Mutating an antibody Fv against Regulator of ribonuclease activity B

The target is Regulator of ribonuclease activity B from Psychromonas ingrahamii: MEKALSLEELLAEYREETEEIVEAILEDGSNPDAVYMIEHHLSCTDFDVLEKAAIACFKKGYEVTDPEECELEDGSIILSFDVTVEMNLDEEAIMEDIEKLVVLAQSFSIDYDGWGTYPEE

The starting Fv, with each chain numbered sequentially: VH: QVQLVQSGAEVKKPGASVKVSCKGSGYKFRRAAYHWVRQAPGQRLEWIGEIRNYNRITKYNQKFKGRVTLTVDISASTAYMELSSLRSEDTAVYYCARNAPYSFFQVAIWGQGTLVTVSS VL: DVVMTQSPLSLPVTPGEPASISCRSSQSLLDSNGHYVLNWYLQKPGQSPQLLIYGASYRASGVPDRFSGSGSGTDFTLKISRVEAEDVGVYYCMQLNRESATFGQGTKVEIK

Computed backbone of the complex, before any changes:
Amino acid sequence: MEKALSLEELLAEYREETEEIVEAILEDGSNPDAVYMIEHHLSCTDFDVLEKAAIACFKKGYEVTDPEECELEDGSIILSFDVTVEMNLDEEAIMEDIEKLVVLAQSFSIDYDGWGTYPEE
Amino acid sequence: QVQLVQSGAEVKKPGASVKVSCKGSGYKFRRAAYHWVRQAPGQRLEWIGEIRNYNRITKYNQKFKGRVTLTVDISASTAYMELSSLRSEDTAVYYCARNAPYSFFQVAIWGQGTLVTVSS
Amino acid sequence: DVVMTQSPLSLPVTPGEPASISCRSSQSLLDSNGHYVLNWYLQKPGQSPQLLIYGASYRASGVPDRFSGSGSGTDFTLKISRVEAEDVGVYYCMQLNRESATFGQGTKVEIK
Repeated sequence: MEKALSLEELLAEYREETEEIVEAILEDGSNPDAVYMIEHHLSCTDFDVLEKAAIACFKKGYEVTDPEECELEDGSIILSFDVTVEMNLDEEAIMEDIEKLVVLAQSFSIDYDGWGTYPEE
Repeated sequence: QVQLVQSGAEVKKPGASVKVSCKGSGYKFRRAAYHWVRQAPGQRLEWIGEIRNYNRITKYNQKFKGRVTLTVDISASTAYMELSSLRSEDTAVYYCARNAPYSFFQVAIWGQGTLVTVSS
Repeated sequence: DVVMTQSPLSLPVTPGEPASISCRSSQSLLDSNGHYVLNWYLQKPGQSPQLLIYGASYRASGVPDRFSGSGSGTDFTLKISRVEAEDVGVYYCMQLNRESATFGQGTKVEIK
């Protein structure tokens, strides 16, 4: 059984991960002053819950992708969607969105699966 | 820098199983998609499957489903591929690969390959 | 299942000349975020594959400017503006979607 993390513990882990992601993309030569599409990944097992969560994200001003079905290693199905934001590669701004999305995910009992982006010139 | 180091070459008989390991270093073994790809002698690259370590989402090439099992050990920063019921046609170099930390689609980091030889 | 078809399968080149490799998918590679998840790899003799292009057009870290990728929908192209001797090897396109990944047949680039 995986140990449940408090909100504070989760945010600390995401901050460490965000630092690692930003370091990696810059080490690969990405432009630190560009505008990036930041892609936050979310998932859940219930379509009705996912739909409500996606609407809530949209109301907060986020762009939301259409959900896609994914298979787990045991053959069960989950639903995945992304929340996207265009911004500078600013760790504190990214963490502000992460906190909002983690809190939202907990309120809907869905999962926040981290974030990614693409290098920019 | 991120590196993937695979276990050494294996010689197996038909009907056996093989388990290849892929140990990562550099960045933490956090949120990664590990891919397995093989290449038989003189043949094209052939994707076997993917496992995401943080939620265990897996995808298999249907050709291998039922014979291949992908697993991860997060505490050891290691991904594994086990292929069972080996045949001579499974003789190949087996590669692991993973994404760059910032994108699951940028499958950029490759292991050195592991030769698996299946012979009588 | 997505089928990836490369052409040509063999591409003899003269150093200094341009080269172009085509990759066609059996279905659109556009994802829900508006990106094409189409990668290009070079496998030099005796080596592991190395990523050249990801997302159809983004050059991977450390890849020279002479490599470029383009395309949309189902048709994608890798171009080498001036081939160098070190560019020999087999080039693969790969699609990656939420269900699977698929490589093309490979294009062997060799010096004439």

Every structure and binding outcome here comes from computational prediction, not from measurement.

1. We begin with heavy R31->A / heavy R56->G, and predicted binding is unchanged. Alanine gives up a hydrogen bond to target Y14 and a salt bridge to target E17, but heavy R30 makes new contacts with both, perhaps compensating. Glycine keeps the backbone hydrogen bond to target E73. The starting Fv remains our working design, which only a higher-ranking mutant replaces.

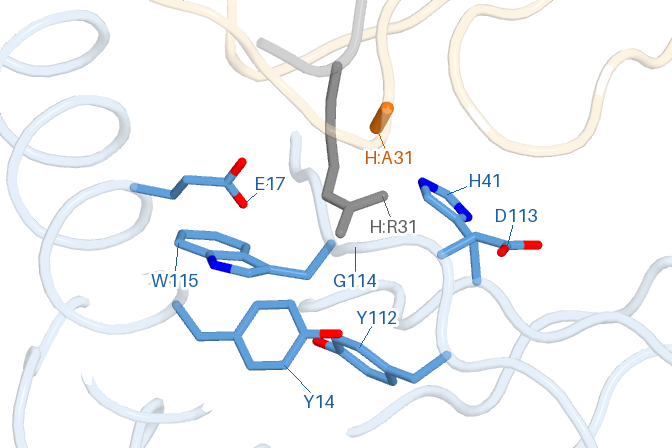
Heavy R31->A near target Y14 and E17, with the old side chain gray, the new one orange and target residues blue. These views use one predicted model apiece and draw its polar contacts as dashes; the description keeps to bonds found in a majority of the models.

2. Heavy T58->V / heavy A108->K / light Y58->R ranks higher. Valine keeps the backbone bond to target E71 and rests against target L72 and E73. Lysine and arginine add salt bridges to target D28 and E120, respectively. Positive charge plausibly suits this acidic surface, though we cannot divide the credit. All three mutations enter the working design.

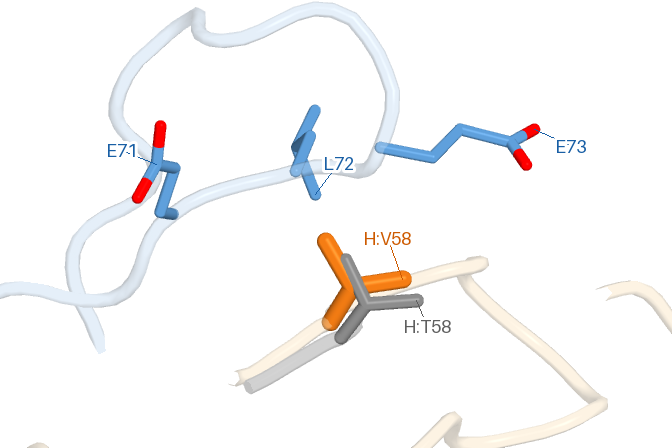
Heavy T58->V beside target E71, L72 and E73.

3. With heavy R56->K / heavy V58->R / light R58->N, predicted affinity falls. The new arginine pairs with target E73, but lysine loses both the backbone bond and the salt bridge to that residue. The shorter asparagine lets go of target P119 and E120. The losses apparently outweigh the gains.

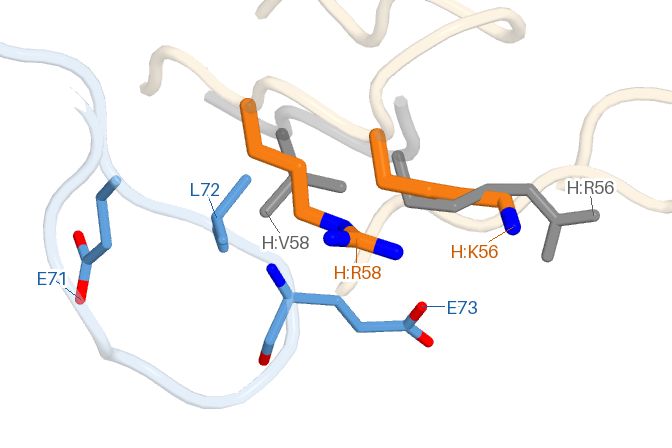
Heavy V58->R / heavy R56->K beside target E71, L72 and E73.

4. Heavy K28->H / heavy R56->K / heavy F105->V is predicted to bind worse. Histidine trades a salt bridge with target E16 for hydrogen bonds to target E17 and E20, and valine meets target Y118. Heavy position 56 and heavy R30 also lose salt bridges. Poorer charge pairing may contribute, although mutant 1 tolerates similar losses.

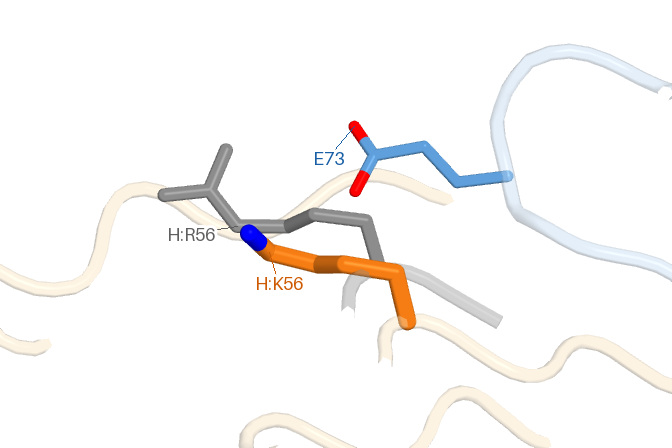
Heavy R56->K beside target E73.

5. Next, heavy I57->N / light N33->K / light H35->D ranks lower. Lysine gains salt bridges to target E39 and D82, but asparagine loses the hydrophobic contact with target I78, and aspartate leaves target Y118. Lost packing could be responsible, as could adding an acid near an acidic surface.

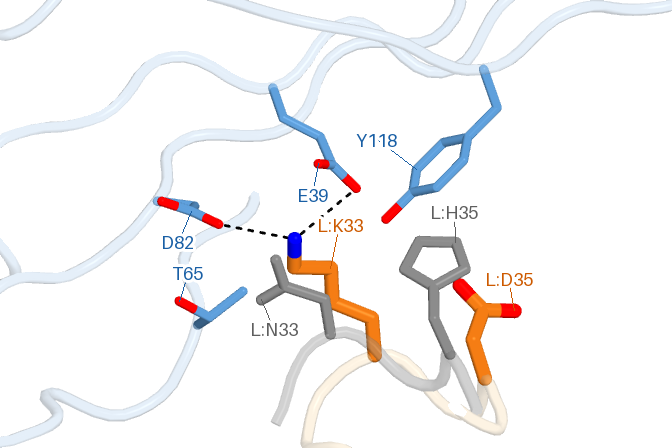
Light N33->K / light H35->D near target E39, D82 and Y118.

6. Heavy S103->G / heavy K108->A leaves predicted binding unchanged. The serine only grazes target T117 and Y118, so it has little to lose. Alanine removes the salt bridge to target D28, suggesting that this pairing alone does not account for mutant 2.

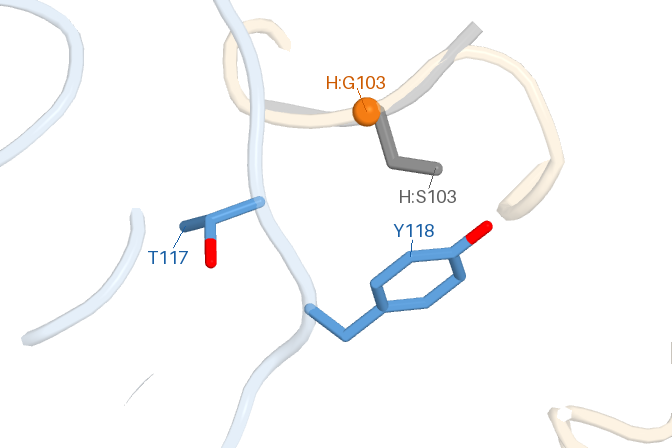
Heavy S103->G near target T117 and Y118.

7. For heavy Y102->T / light S61->K / light R98->K, predicted binding is reduced. Threonine still reaches target A24, I25 and D28, but loses the contact with target P119 and the backbone bond to target T117. The lysines pair with target E27 and E68. The missing ring, which spans helix and loop, is a plausible cause, but it is not tested alone.

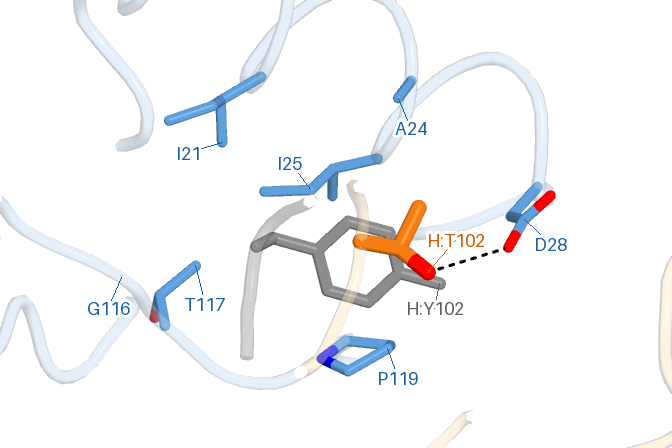
Heavy Y102->T among target A24, I25, D28, T117 and P119.

8. Heavy R30->T / light H35->Y / light R58->Y ranks level with the working design. Removing the arginines costs salt bridges to target E16, E20 and E120. Meanwhile, light Y35 adds contact with target M37, and heavy K28 switches to target E23 and E27. Nearby acids may offer interchangeable partners.

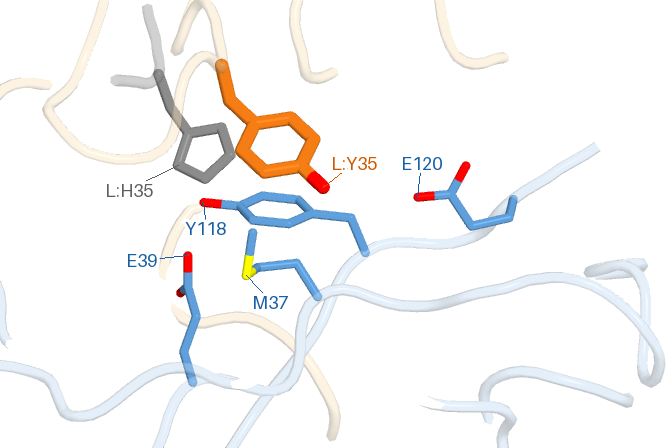
Light H35->Y near target M37 and Y118.

9. With heavy F29->S / light V37->F / light E99->Y, predicted affinity rises. Heavy position 29, previously without a stable contact, now hydrogen-bonds through its backbone to target E20, as does heavy K28. Neither light position engages the target before or after, and salt bridges to target E16 disappear, so the contacts explain the gain only partly. This mutant becomes the working design.

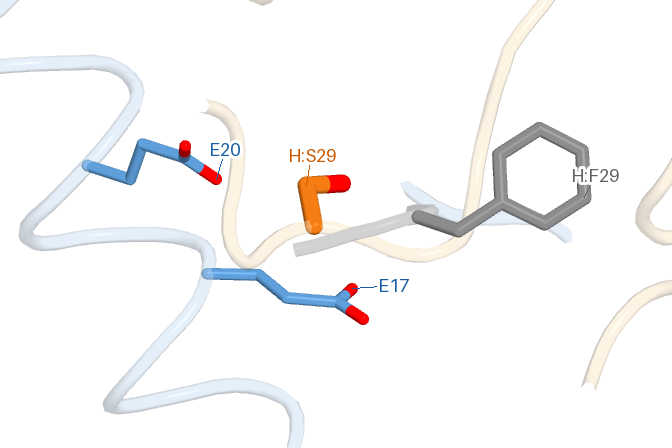
Heavy F29->S near target E17 and E20, with the old binder overlaid on the new pose.

10. Heavy F104->Q / light N33->Y / light H35->Y is predicted to weaken binding. Light Y33 settles against target M37 and T84, and light Y35 adds a hydrogen bond to target E120. Glutamine, however, loses the phenylalanine's contact with target H41, a ring that may favor an aromatic partner.

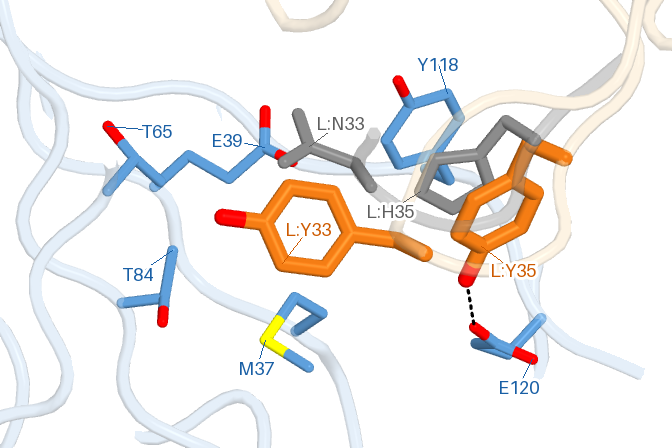
Light N33->Y / light H35->Y near target M37, T84 and E120, with the old binder overlaid on the new pose.

11. With just light N33->Y / light H35->Y, predicted affinity holds steady. The tyrosines make much the same contacts as in mutant 10, with no net benefit. Those two mutants differ only at heavy position 104, which ties the earlier drop to heavy F104->Q.

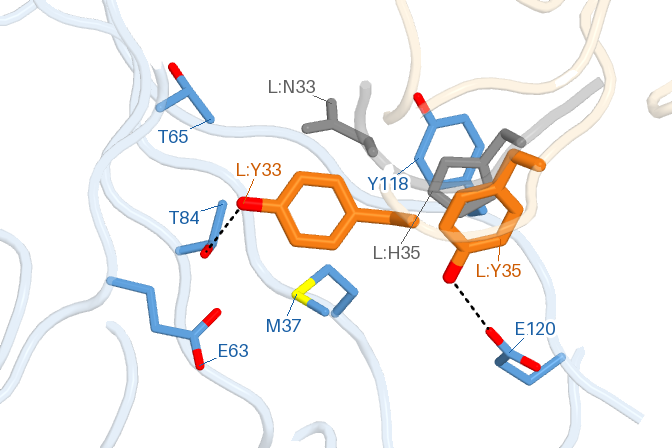
Light N33->Y / light H35->Y near target T65, T84 and Y118, with the old binder overlaid on the new pose.

12. Light N33->Y / light H35->Y / light R58->Y ranks about the same as the working design. Light Y58 keeps the arginine's hydrogen bond to the backbone of target P119 and lies against that proline. Comparison with mutant 11 suggests that positive charge is dispensable here.

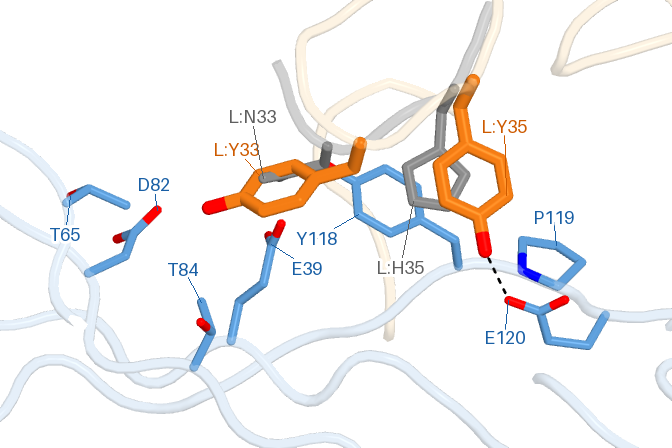
Light N33->Y / light H35->Y near target E39, Y118 and E120, with the old binder overlaid on the new pose.

13. Heavy F105->Y / light N33->Y is predicted to bind better. Where asparagine only brushes the surface, light Y33 covers target M37, E39, T65 and T84 and hydrogen-bonds to target D82. Heavy position 105 loses its contact with target Y118. It is tempting to credit light Y33, but it brings no gain alongside light Y35 in mutants 11 and 12, so either mutation may matter. Both join the working design.

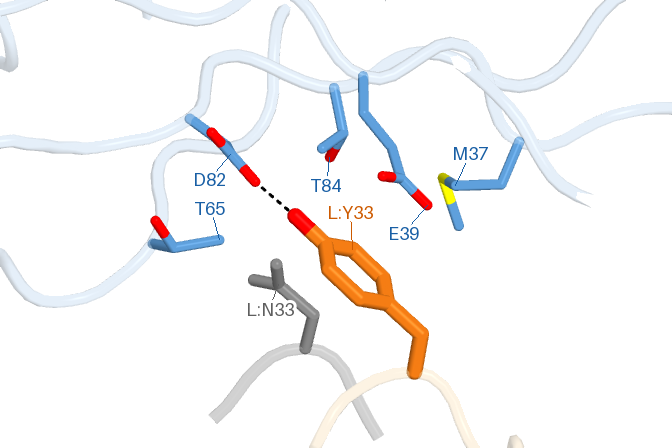
Light N33->Y among target M37, E39, T65, D82 and T84.

14. Heavy R56->I / heavy Y102->E / light H35->Y ranks far lower. The complex cannot be modelled reliably, so we have no new contacts to read. Glutamate would replace a well-packed ring with negative charge beside target D28. That is a likely cause, though the other mutations may contribute.

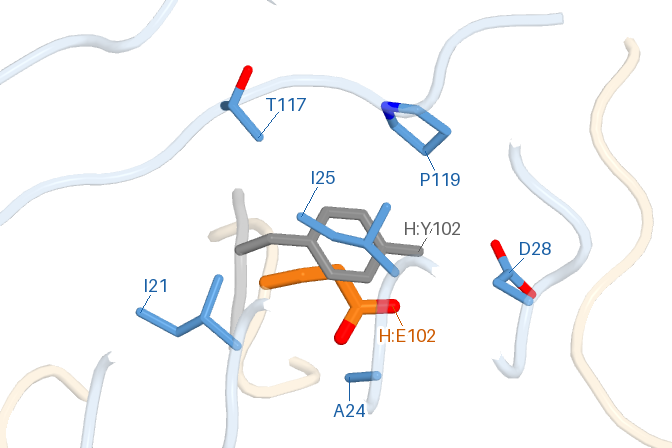
Heavy Y102->E with target A24, I25, D28 and P119.

15. Predicted affinity falls with heavy F104->E / light H35->Y. The tyrosine again bonds to target E120, while glutamate hardly reaches target H41, and light Y33 slips off target M37. Since mutants 8, 11 and 12 tolerate light Y35, losing the phenylalanine is the likelier explanation.

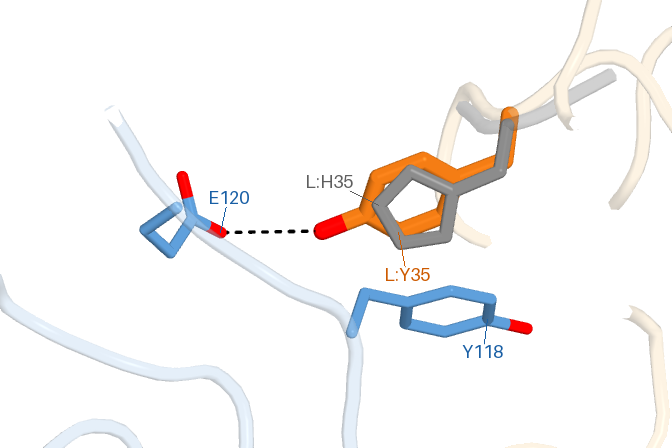
Light H35->Y beside target Y118 and E120.

16. For heavy S29->F / heavy R56->K / light Y33->D, predicted binding is reduced. Phenylalanine keeps the backbone bond to target E20 but lacks serine's side-chain bond, and lysine drops the salt bridge to target E73. Aspartate gives up the ring's packing and sits close to target E39 and D82, where repulsion probably adds to the cost.

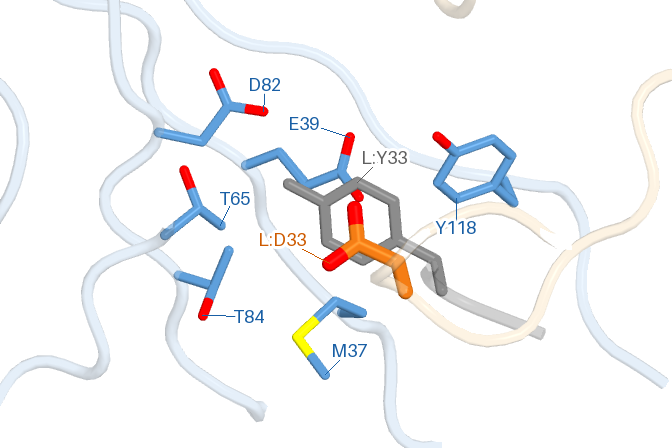
Light Y33->D near target M37, E39 and D82.

17. Heavy R56->G / light Y33->N / light H35->K is predicted to bind about equally well. Glycine again preserves the backbone bond to target E73. Asparagine exchanges the ring's contacts for a hydrogen bond to target E39, while lysine adds a salt bridge to target E120, possibly making up the difference.

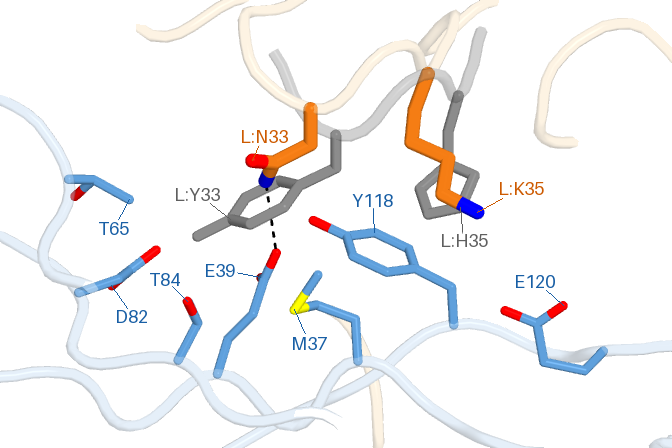
Light Y33->N / light H35->K near target E39, Y118 and E120.

18. With heavy S29->K / heavy R31->L / light G55->S, predicted binding is unchanged. Lysine retains the backbone bond to target E20 and reaches target I21 and W115. Leucine leaves target Y14 and E17 for target D113, and serine makes no lasting contact. These exchanges appear to balance.

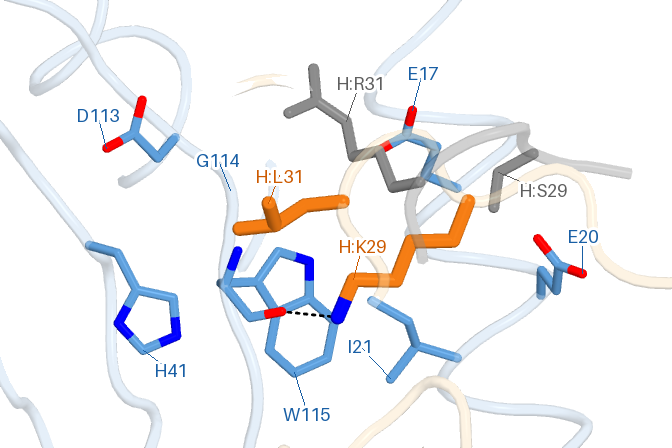
Heavy S29->K / heavy R31->L near target E20, I21, D113 and W115.

The best design is mutant 13, which also carries the mutations of mutants 2 and 9 and ranks far higher than the start: VH: QVQLVQSGAEVKKPGASVKVSCKGSGYKSRRAAYHWVRQAPGQRLEWIGEIRNYNRIVKYNQKFKGRVTLTVDISASTAYMELSSLRSEDTAVYYCARNAPYSFYQVKIWGQGTLVTVSS VL: DVVMTQSPLSLPVTPGEPASISCRSSQSLLDSYGHYFLNWYLQKPGQSPQLLIYGASRRASGVPDRFSGSGSGTDFTLKISRVEAEDVGVYYCMQLNRYSATFGQGTKVEIK

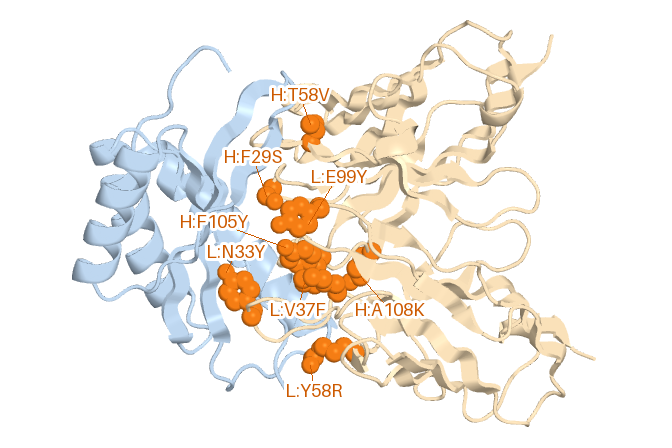
The final complex, with the target pale blue, the binder pale orange and side chains that differ from the start as orange spheres.

So what does this target want? The predictions favor two aromatic anchors: heavy Y102, between the target's helix and P119, and heavy F104, against target H41. They also favor backbone pairing from heavy positions 56 and 58 to target E73 and E71, with hydrophobic side chains at heavy 57 and 58. Serine at heavy 29 and tyrosine at light 33 fit well, though each has tolerated alternatives. Basic side chains suit the surrounding acids, but those at heavy 30, 31 and 108 and light 58 appear replaceable.

The predictions argue against trading either anchor for a small polar or acidic residue, with the cleanest evidence against glutamine at heavy 104. On evidence from combined mutations only, they also disfavor lysine at heavy 56, although glycine is tolerated there, and aspartate at light 33 or 35, close to the target's own acids.